Researcher: The surface our nanobody covers, on a KTSC domain-containing protein from Nitrosomonadales, spans a helical stretch, strand residues and adjoining loops.

Target: MKVKHEVISKHLLNMIPGCKVRLKRDFNESAMIFYVEISGIIKEFKISDQYLQDYTTTELFDFIKQKEVIQNSYNHRKIKISTREGYPSVSYM

Starting binder: QLQLVESGGGLVQAGGSMRLSCAASRNVKIIIMGWHRQAPGKQRELVAKIGTGTAHYADSVKGRFTISRDNTKNTVYLQMNSLKVEDTAVYYCAALLPSSPDLYWGQGTQVTVSS

Modeller: Every structure and outcome here is computed, with no experimental confirmation. Numbering is sequential along each chain, not by an antibody scheme. Replaced residues are the binder's, and the partners they touch are the target's.

Researcher: Binder G51, in CDR2, has no steady target contact. What does G51Y do?

Modeller: Predicted affinity rises, making this candidate the incumbent, the design that replacements build on and are compared with. The tyrosine rests against target E59 and D62, hydrogen bonding to D62 and the backbones of E59 and F63. It probably fills unused space beside the helix.

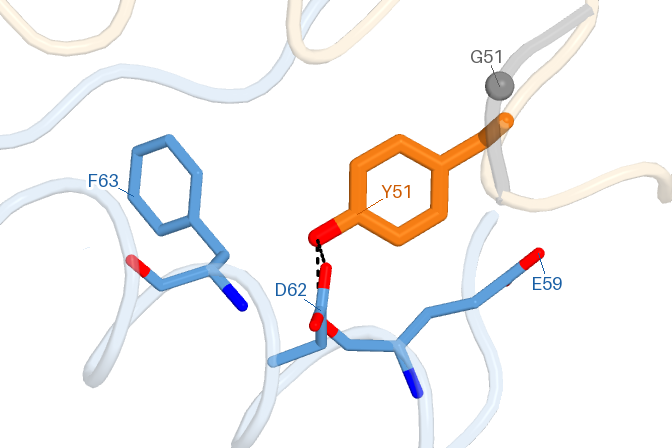
G51Y beside target E59, D62 and F63, with the old residue gray, the new one orange and target residues blue. Dashes in these pictures mark polar contacts in a single prediction; the discussion ignores those that don't recur across predictions.

Researcher: What about Y51P with G34N, where the glycine's backbone hydrogen bonds to target Y87?

Modeller: Predicted affinity falls sharply. The binder cannot be placed reliably, so contacts offer no explanation. Losing the tyrosine, constraining the backbone with proline or crowding position 34 could each contribute.

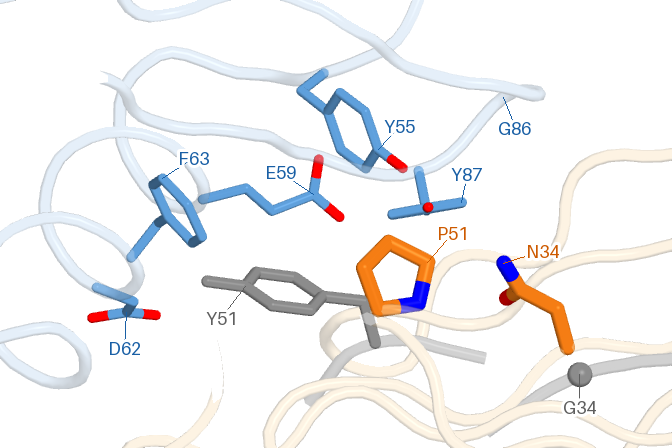
Y51P and G34N with target E59, D62, F63 and Y87.

Researcher: Binder I32 lies against target Y87 and P88, while P101 grazes K67 and R84. How do I32V and P101D fare?

Modeller: The pair is predicted to bind more tightly and joins Y51 in the incumbent. V32 keeps both partners, and D101 forms a salt bridge with K67. Binder K49 also bridges to target D54, and binder K29 meets Q66. Charge pairing plausibly helps, though this candidate cannot apportion credit.

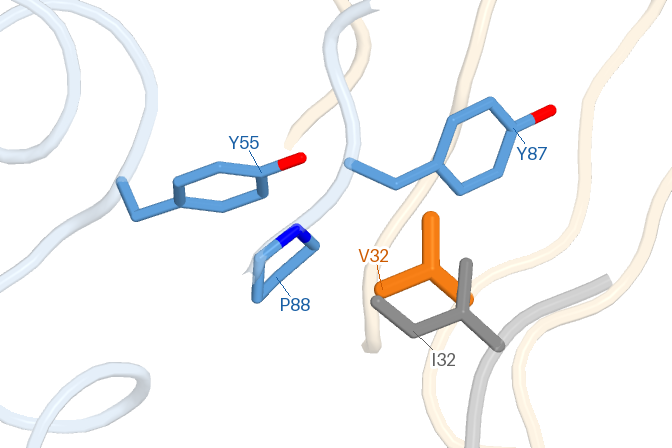
I32V with target Y55, Y87 and P88.

Researcher: In CDR3, L96 sits against target P88. And L96K?

Modeller: Predicted affinity falls. The lysine touches Y87 and hydrogen bonds to the P88 backbone, while binder D101 leaves K67 for R84 and S89. A charge may be costly among these rings.

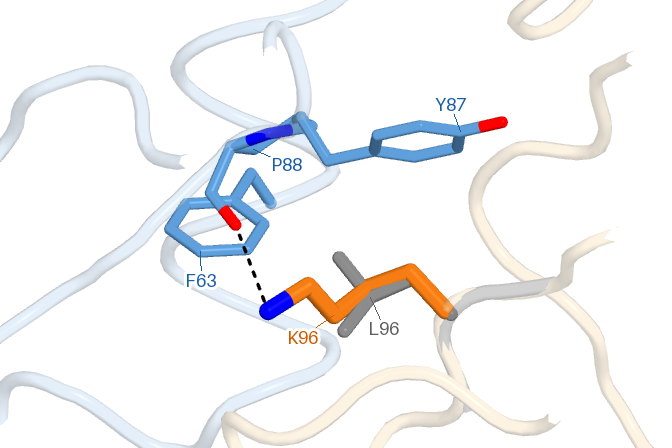
L96K with target F63, Y87 and P88.

Researcher: Binder Y51 now touches target Y55 and P88 as well as the helix. What happens with Y51R?

Modeller: It is predicted to bind far more weakly. Arginine forms a salt bridge with E59, touches Y55 and bonds to the D54 backbone, but gives up D62, F63 and P88. Matching the helix's negative charge apparently cannot replace the ring's fit.

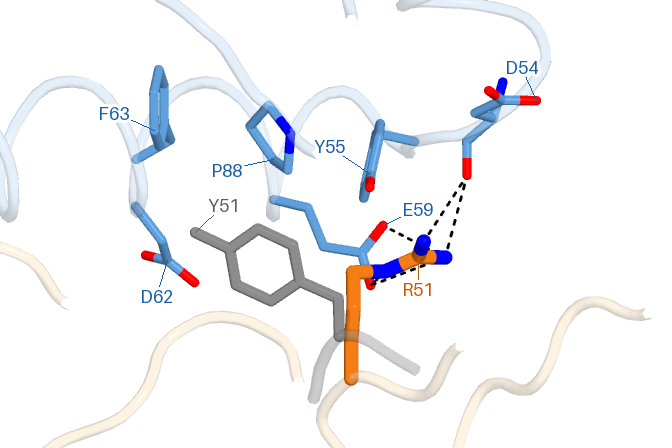
Y51R with target D54, Y55, E59 and D62.

Researcher: Suppose Y51N replaces that same ring, while L96I alters the leucine on target P88.

Modeller: Predicted affinity falls steeply. I96 still reaches P88, but N51 retains only E59, and binder K49 stops lying against D54 and Y55. The missing ring is a likely cause, although isoleucine's branching may matter too.

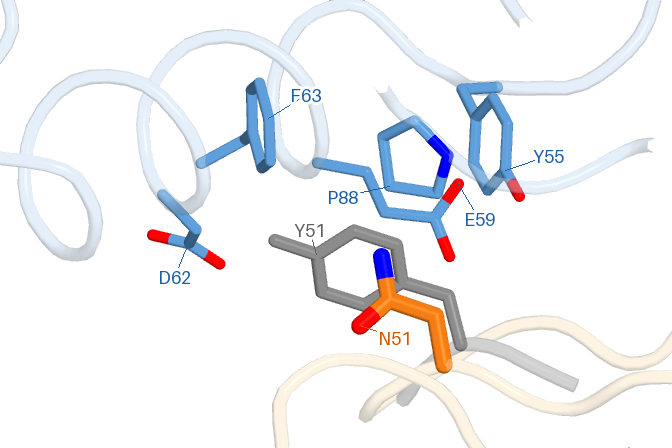
Y51N with target Y55, E59, D62 and F63.

Researcher: Binder D102 makes a salt bridge with target R84. What comes of D102Y?

Modeller: Predicted affinity is about unchanged, so the incumbent stays. The tyrosine finds no stable partner, suggesting that the bridge adds little, perhaps because water competes for both charges.

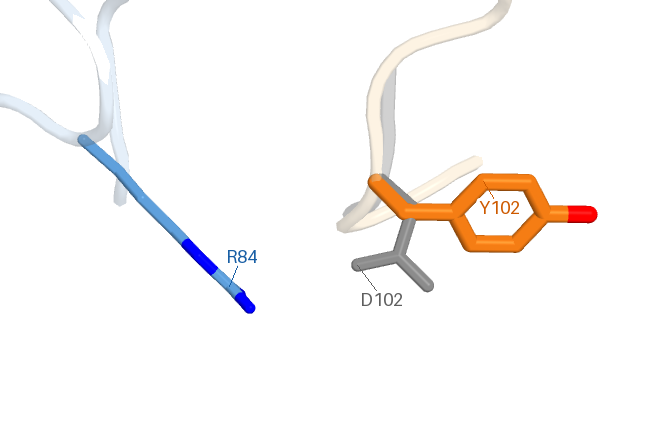
D102Y with target R84.

Researcher: And L103M, where the leucine leans on target E85 and Y87?

Modeller: That candidate is predicted to bind more weakly. Methionine keeps the same partners, so the contacts don't explain it. Its more flexible chain may cost more to hold still.

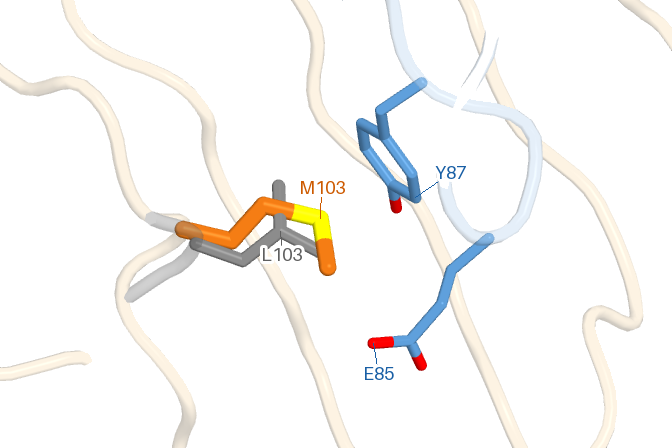
L103M with target E85 and Y87.

Researcher: Binder H56 touches target D54 and hydrogen bonds to its backbone. What if H56F accompanies L96T, at the P88 contact?

Modeller: Predicted affinity falls. F56 cannot make that bond and only brushes D54, while T96 shifts from P88 to Y87. Either loss could outweigh the new contacts from binder Y51 to F63 and binder A94 to Y87.

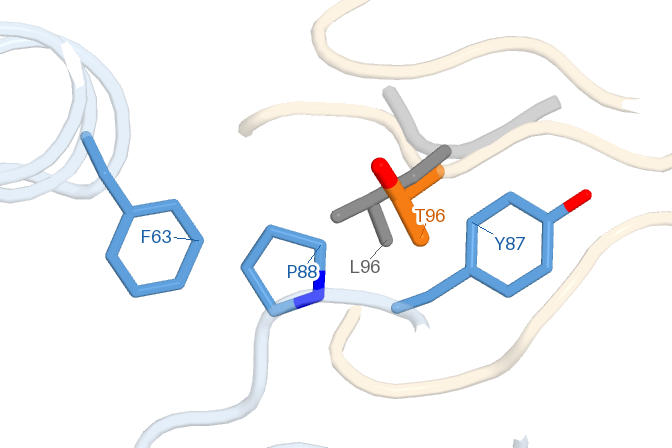
L96T with target F63, Y87 and P88.

Researcher: Binder K29 and P98 both touch target Q66, and the P98 backbone bonds to K67. How about K29T with P98Y?

Modeller: Together they are predicted to bind more weakly. Y98 preserves the proline's contacts, whereas T29 scarcely reaches Q66. The shorter side chain may be responsible, but so may the added bulk or lost rigidity at 98.

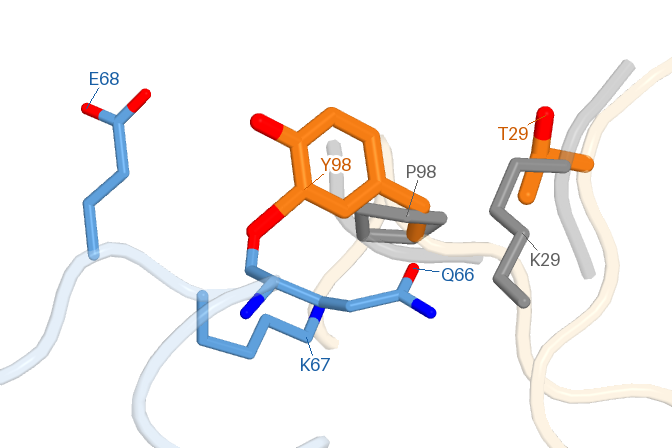
P98Y and K29T with target Q66, K67 and E68.

Researcher: Y51G takes the ring off the target helix and restores the starting residue. What follows?

Modeller: Predicted affinity falls. Glycine only skims E59, and binder K29 loses Q66. This supports a contribution from the tyrosine itself. Since arginine costs more, an ill-fitting side chain here may be worse than none.

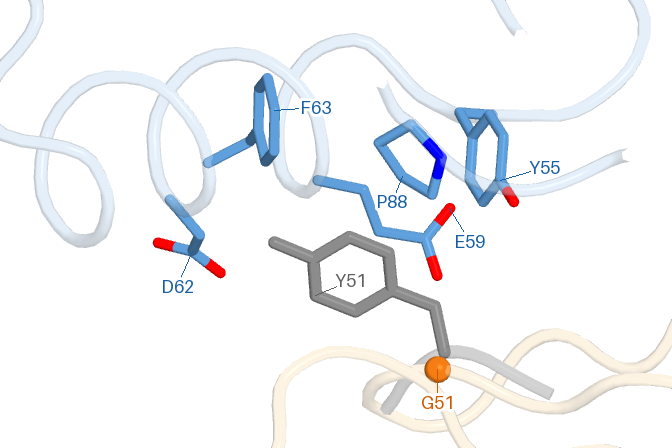
Y51G with target Y55, E59, D62 and F63.

Researcher: Binder T54 hydrogen bonds to target E59. What does T54N change?

Modeller: Predicted affinity holds roughly level, and the incumbent remains. Asparagine keeps the bond and lies against E59, while binder K49 loses some contact with target D54. Either small hydrogen bond donor seems adequate.

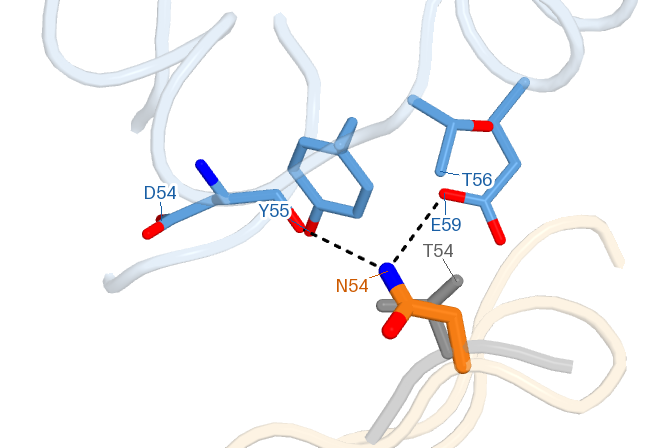
T54N with target D54, Y55, T56 and E59.

Researcher: Take H56N, at the histidine bonded to target D54, with A94V, where the alanine hardly reaches Y87.

Modeller: There is little change in predicted affinity, and neither is kept. N56 largely lets go of D54. Binder V94, L46 and K49 close around Y87, but its bond to the binder's G34 backbone disappears. Gains and losses may cancel.

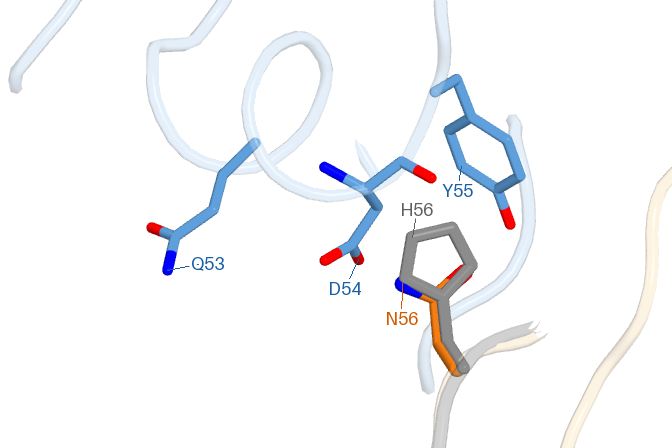
H56N with target Q53, D54 and Y55.

Researcher: Binder L96 contacts target P88, and the S100 backbone bonds to K67. What of L96M with S100Q?

Modeller: This candidate is predicted to bind much more weakly. Both contacts survive, and binder L103 slipping off E85 hardly explains so large a drop. CDR3 may be strained, but neither replacement can be singled out.

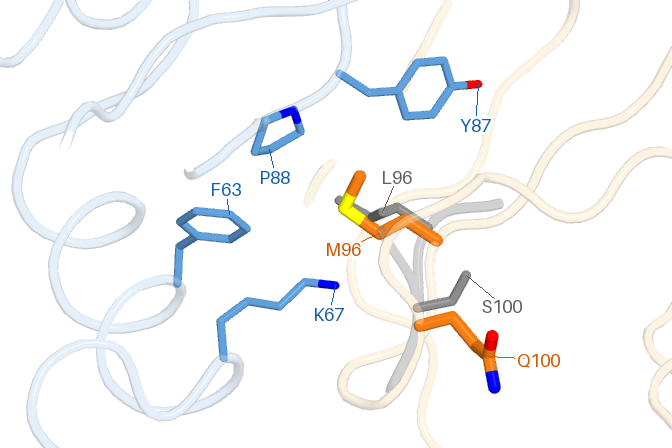
L96M and S100Q with target F63, K67, Y87 and P88.

Researcher: How does P98E fare, given the proline's contacts with target Q66 and K67?

Modeller: It is predicted to bind about as tightly, so proline stays. Glutamate keeps both contacts, and binder Y51 trades its D62 hydrogen bond for one with Q66. Binder K29 loses Q66 without evident cost, which suggests that contact is minor.

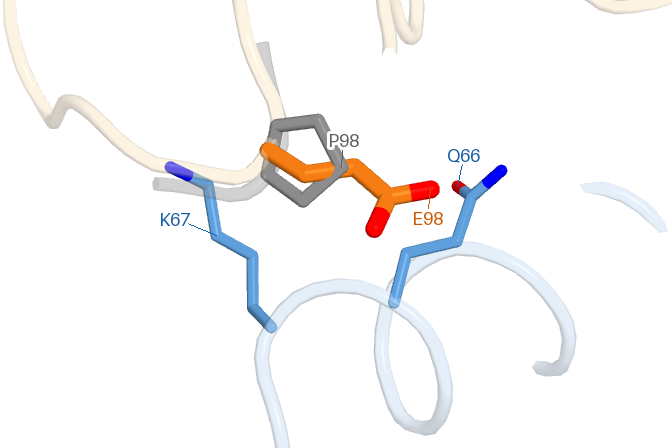
P98E with target Q66 and K67.

Researcher: V32I restores isoleucine against target Y87 and P88, while Y51F removes the hydroxyl from the tyrosine bonded to the helix. What is their joint effect?

Modeller: Predicted affinity falls. I32 keeps its partners and F51 nestles against Y55, E59, F63 and P88, but the tyrosine's hydrogen bonds vanish. So do binder G34's bond to Y87 and K49's bridge to D54. The hydroxyl probably matters, though the larger residue at 32 could contribute.

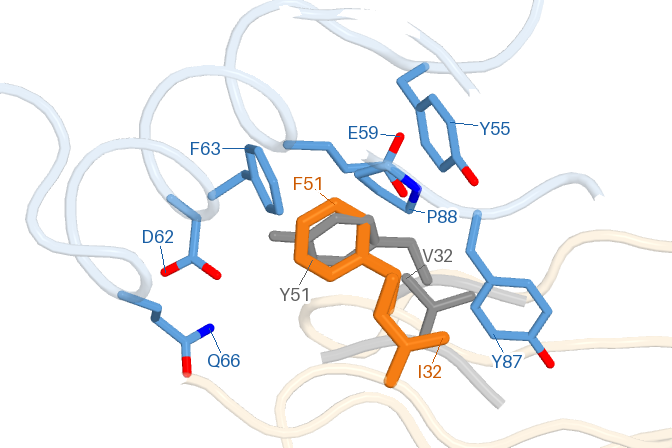
Y51F and V32I with target E59, D62, F63, Y87 and P88.

Researcher: Binder D101 pairs with target K67. And D101F?

Modeller: The candidate is predicted to bind more weakly. Phenylalanine makes only glancing contact with K67, R84 and V90. Because this replacement comes alone, it points to the aspartate's salt bridge as useful.

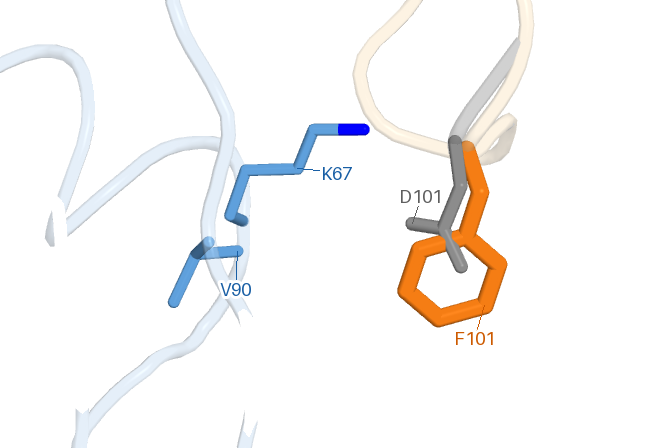
D101F with target K67 and V90.

Researcher: What happens with H56R, where the histidine rests on target D54 and bonds to its backbone?

Modeller: Predicted affinity rises, and this becomes the incumbent. Arginine keeps the backbone bond, lies along Y55 and forms a salt bridge with E59. Its reach and charge seem to suit this acidic patch, outweighing losses that include binder T54's bond to E59.

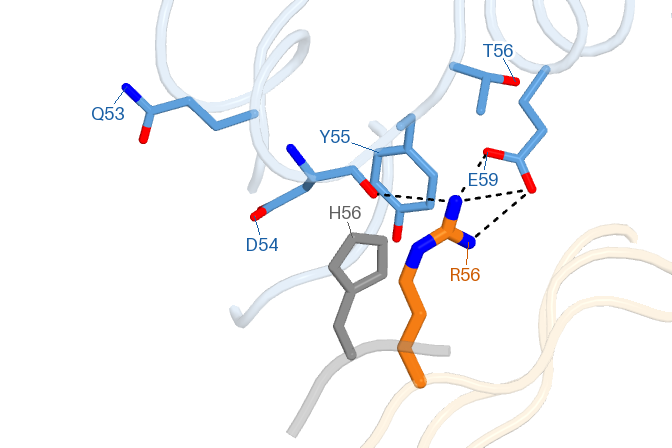
H56R with target D54, Y55 and E59.

Researcher: Binder T54 now only grazes target E59, while R56 spans D54, Y55 and E59. What about T54S with R56I?

Modeller: Predicted affinity falls. Binder S54 and T52 hydrogen bond to E59, but I56 merely touches D54, and binder Y51 no longer rests on D62. The new bonds probably cannot make up for arginine's salt bridge and backbone bond.

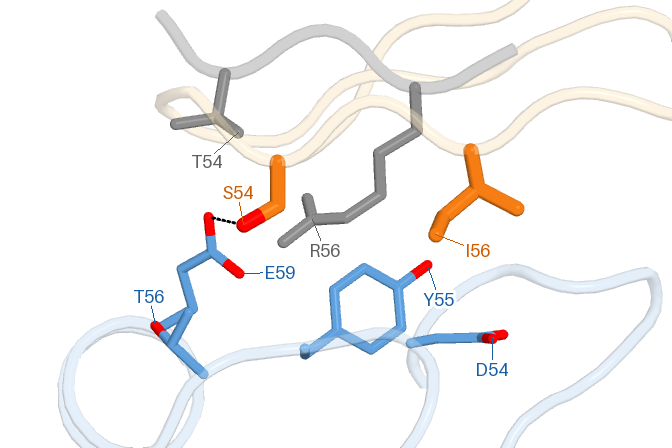
R56I and T54S with target D54, Y55 and E59.

Researcher: Which design comes out best overall?

Modeller: The incumbent carrying I32V, G51Y, H56R and P101D. It is predicted to bind far more tightly than the start, with a confidently modelled interface.

Its sequence: QLQLVESGGGLVQAGGSMRLSCAASRNVKIIVMGWHRQAPGKQRELVAKIYTGTARYADSVKGRFTISRDNTKNTVYLQMNSLKVEDTAVYYCAALLPSSDDLYWGQGTQVTVSS

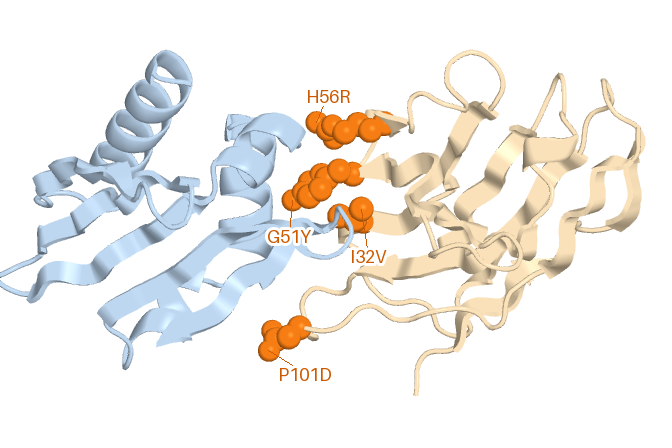
The whole final complex, with the target pale blue, the binder pale orange and side chains that differ from the start as orange spheres.

Researcher: So what does this target want from a binder?

Modeller: The predictions favor tyrosine at binder position 51, offering both a ring and hydrogen bonds to the helix around target E59, D62 and F63. They also favor well-placed charges: arginine at 56 for target D54, Y55 and E59, and aspartate at 101 for target K67.

Around target Y87 and P88, they favor aliphatic side chains, with valine at 32 and leucines at 96 and 103, although valine's own contribution is never isolated. The best design also retains binder G34 and H36 at Y87, K49 at Y55, R44 at E85, I31 against the helix, and CDR3 backbone bonds to K67.

Binder positions 54, 98 and 102 each tolerate the single replacement tried there. The predictions argue against removing the tyrosine at 51, even for a salt bridge, and against lysine at 96, phenylalanine at 101 or methionine at 103. Hydrophobic residues at 56 and other substitutes for L96 also look unfavorable, though that evidence comes only from paired replacements.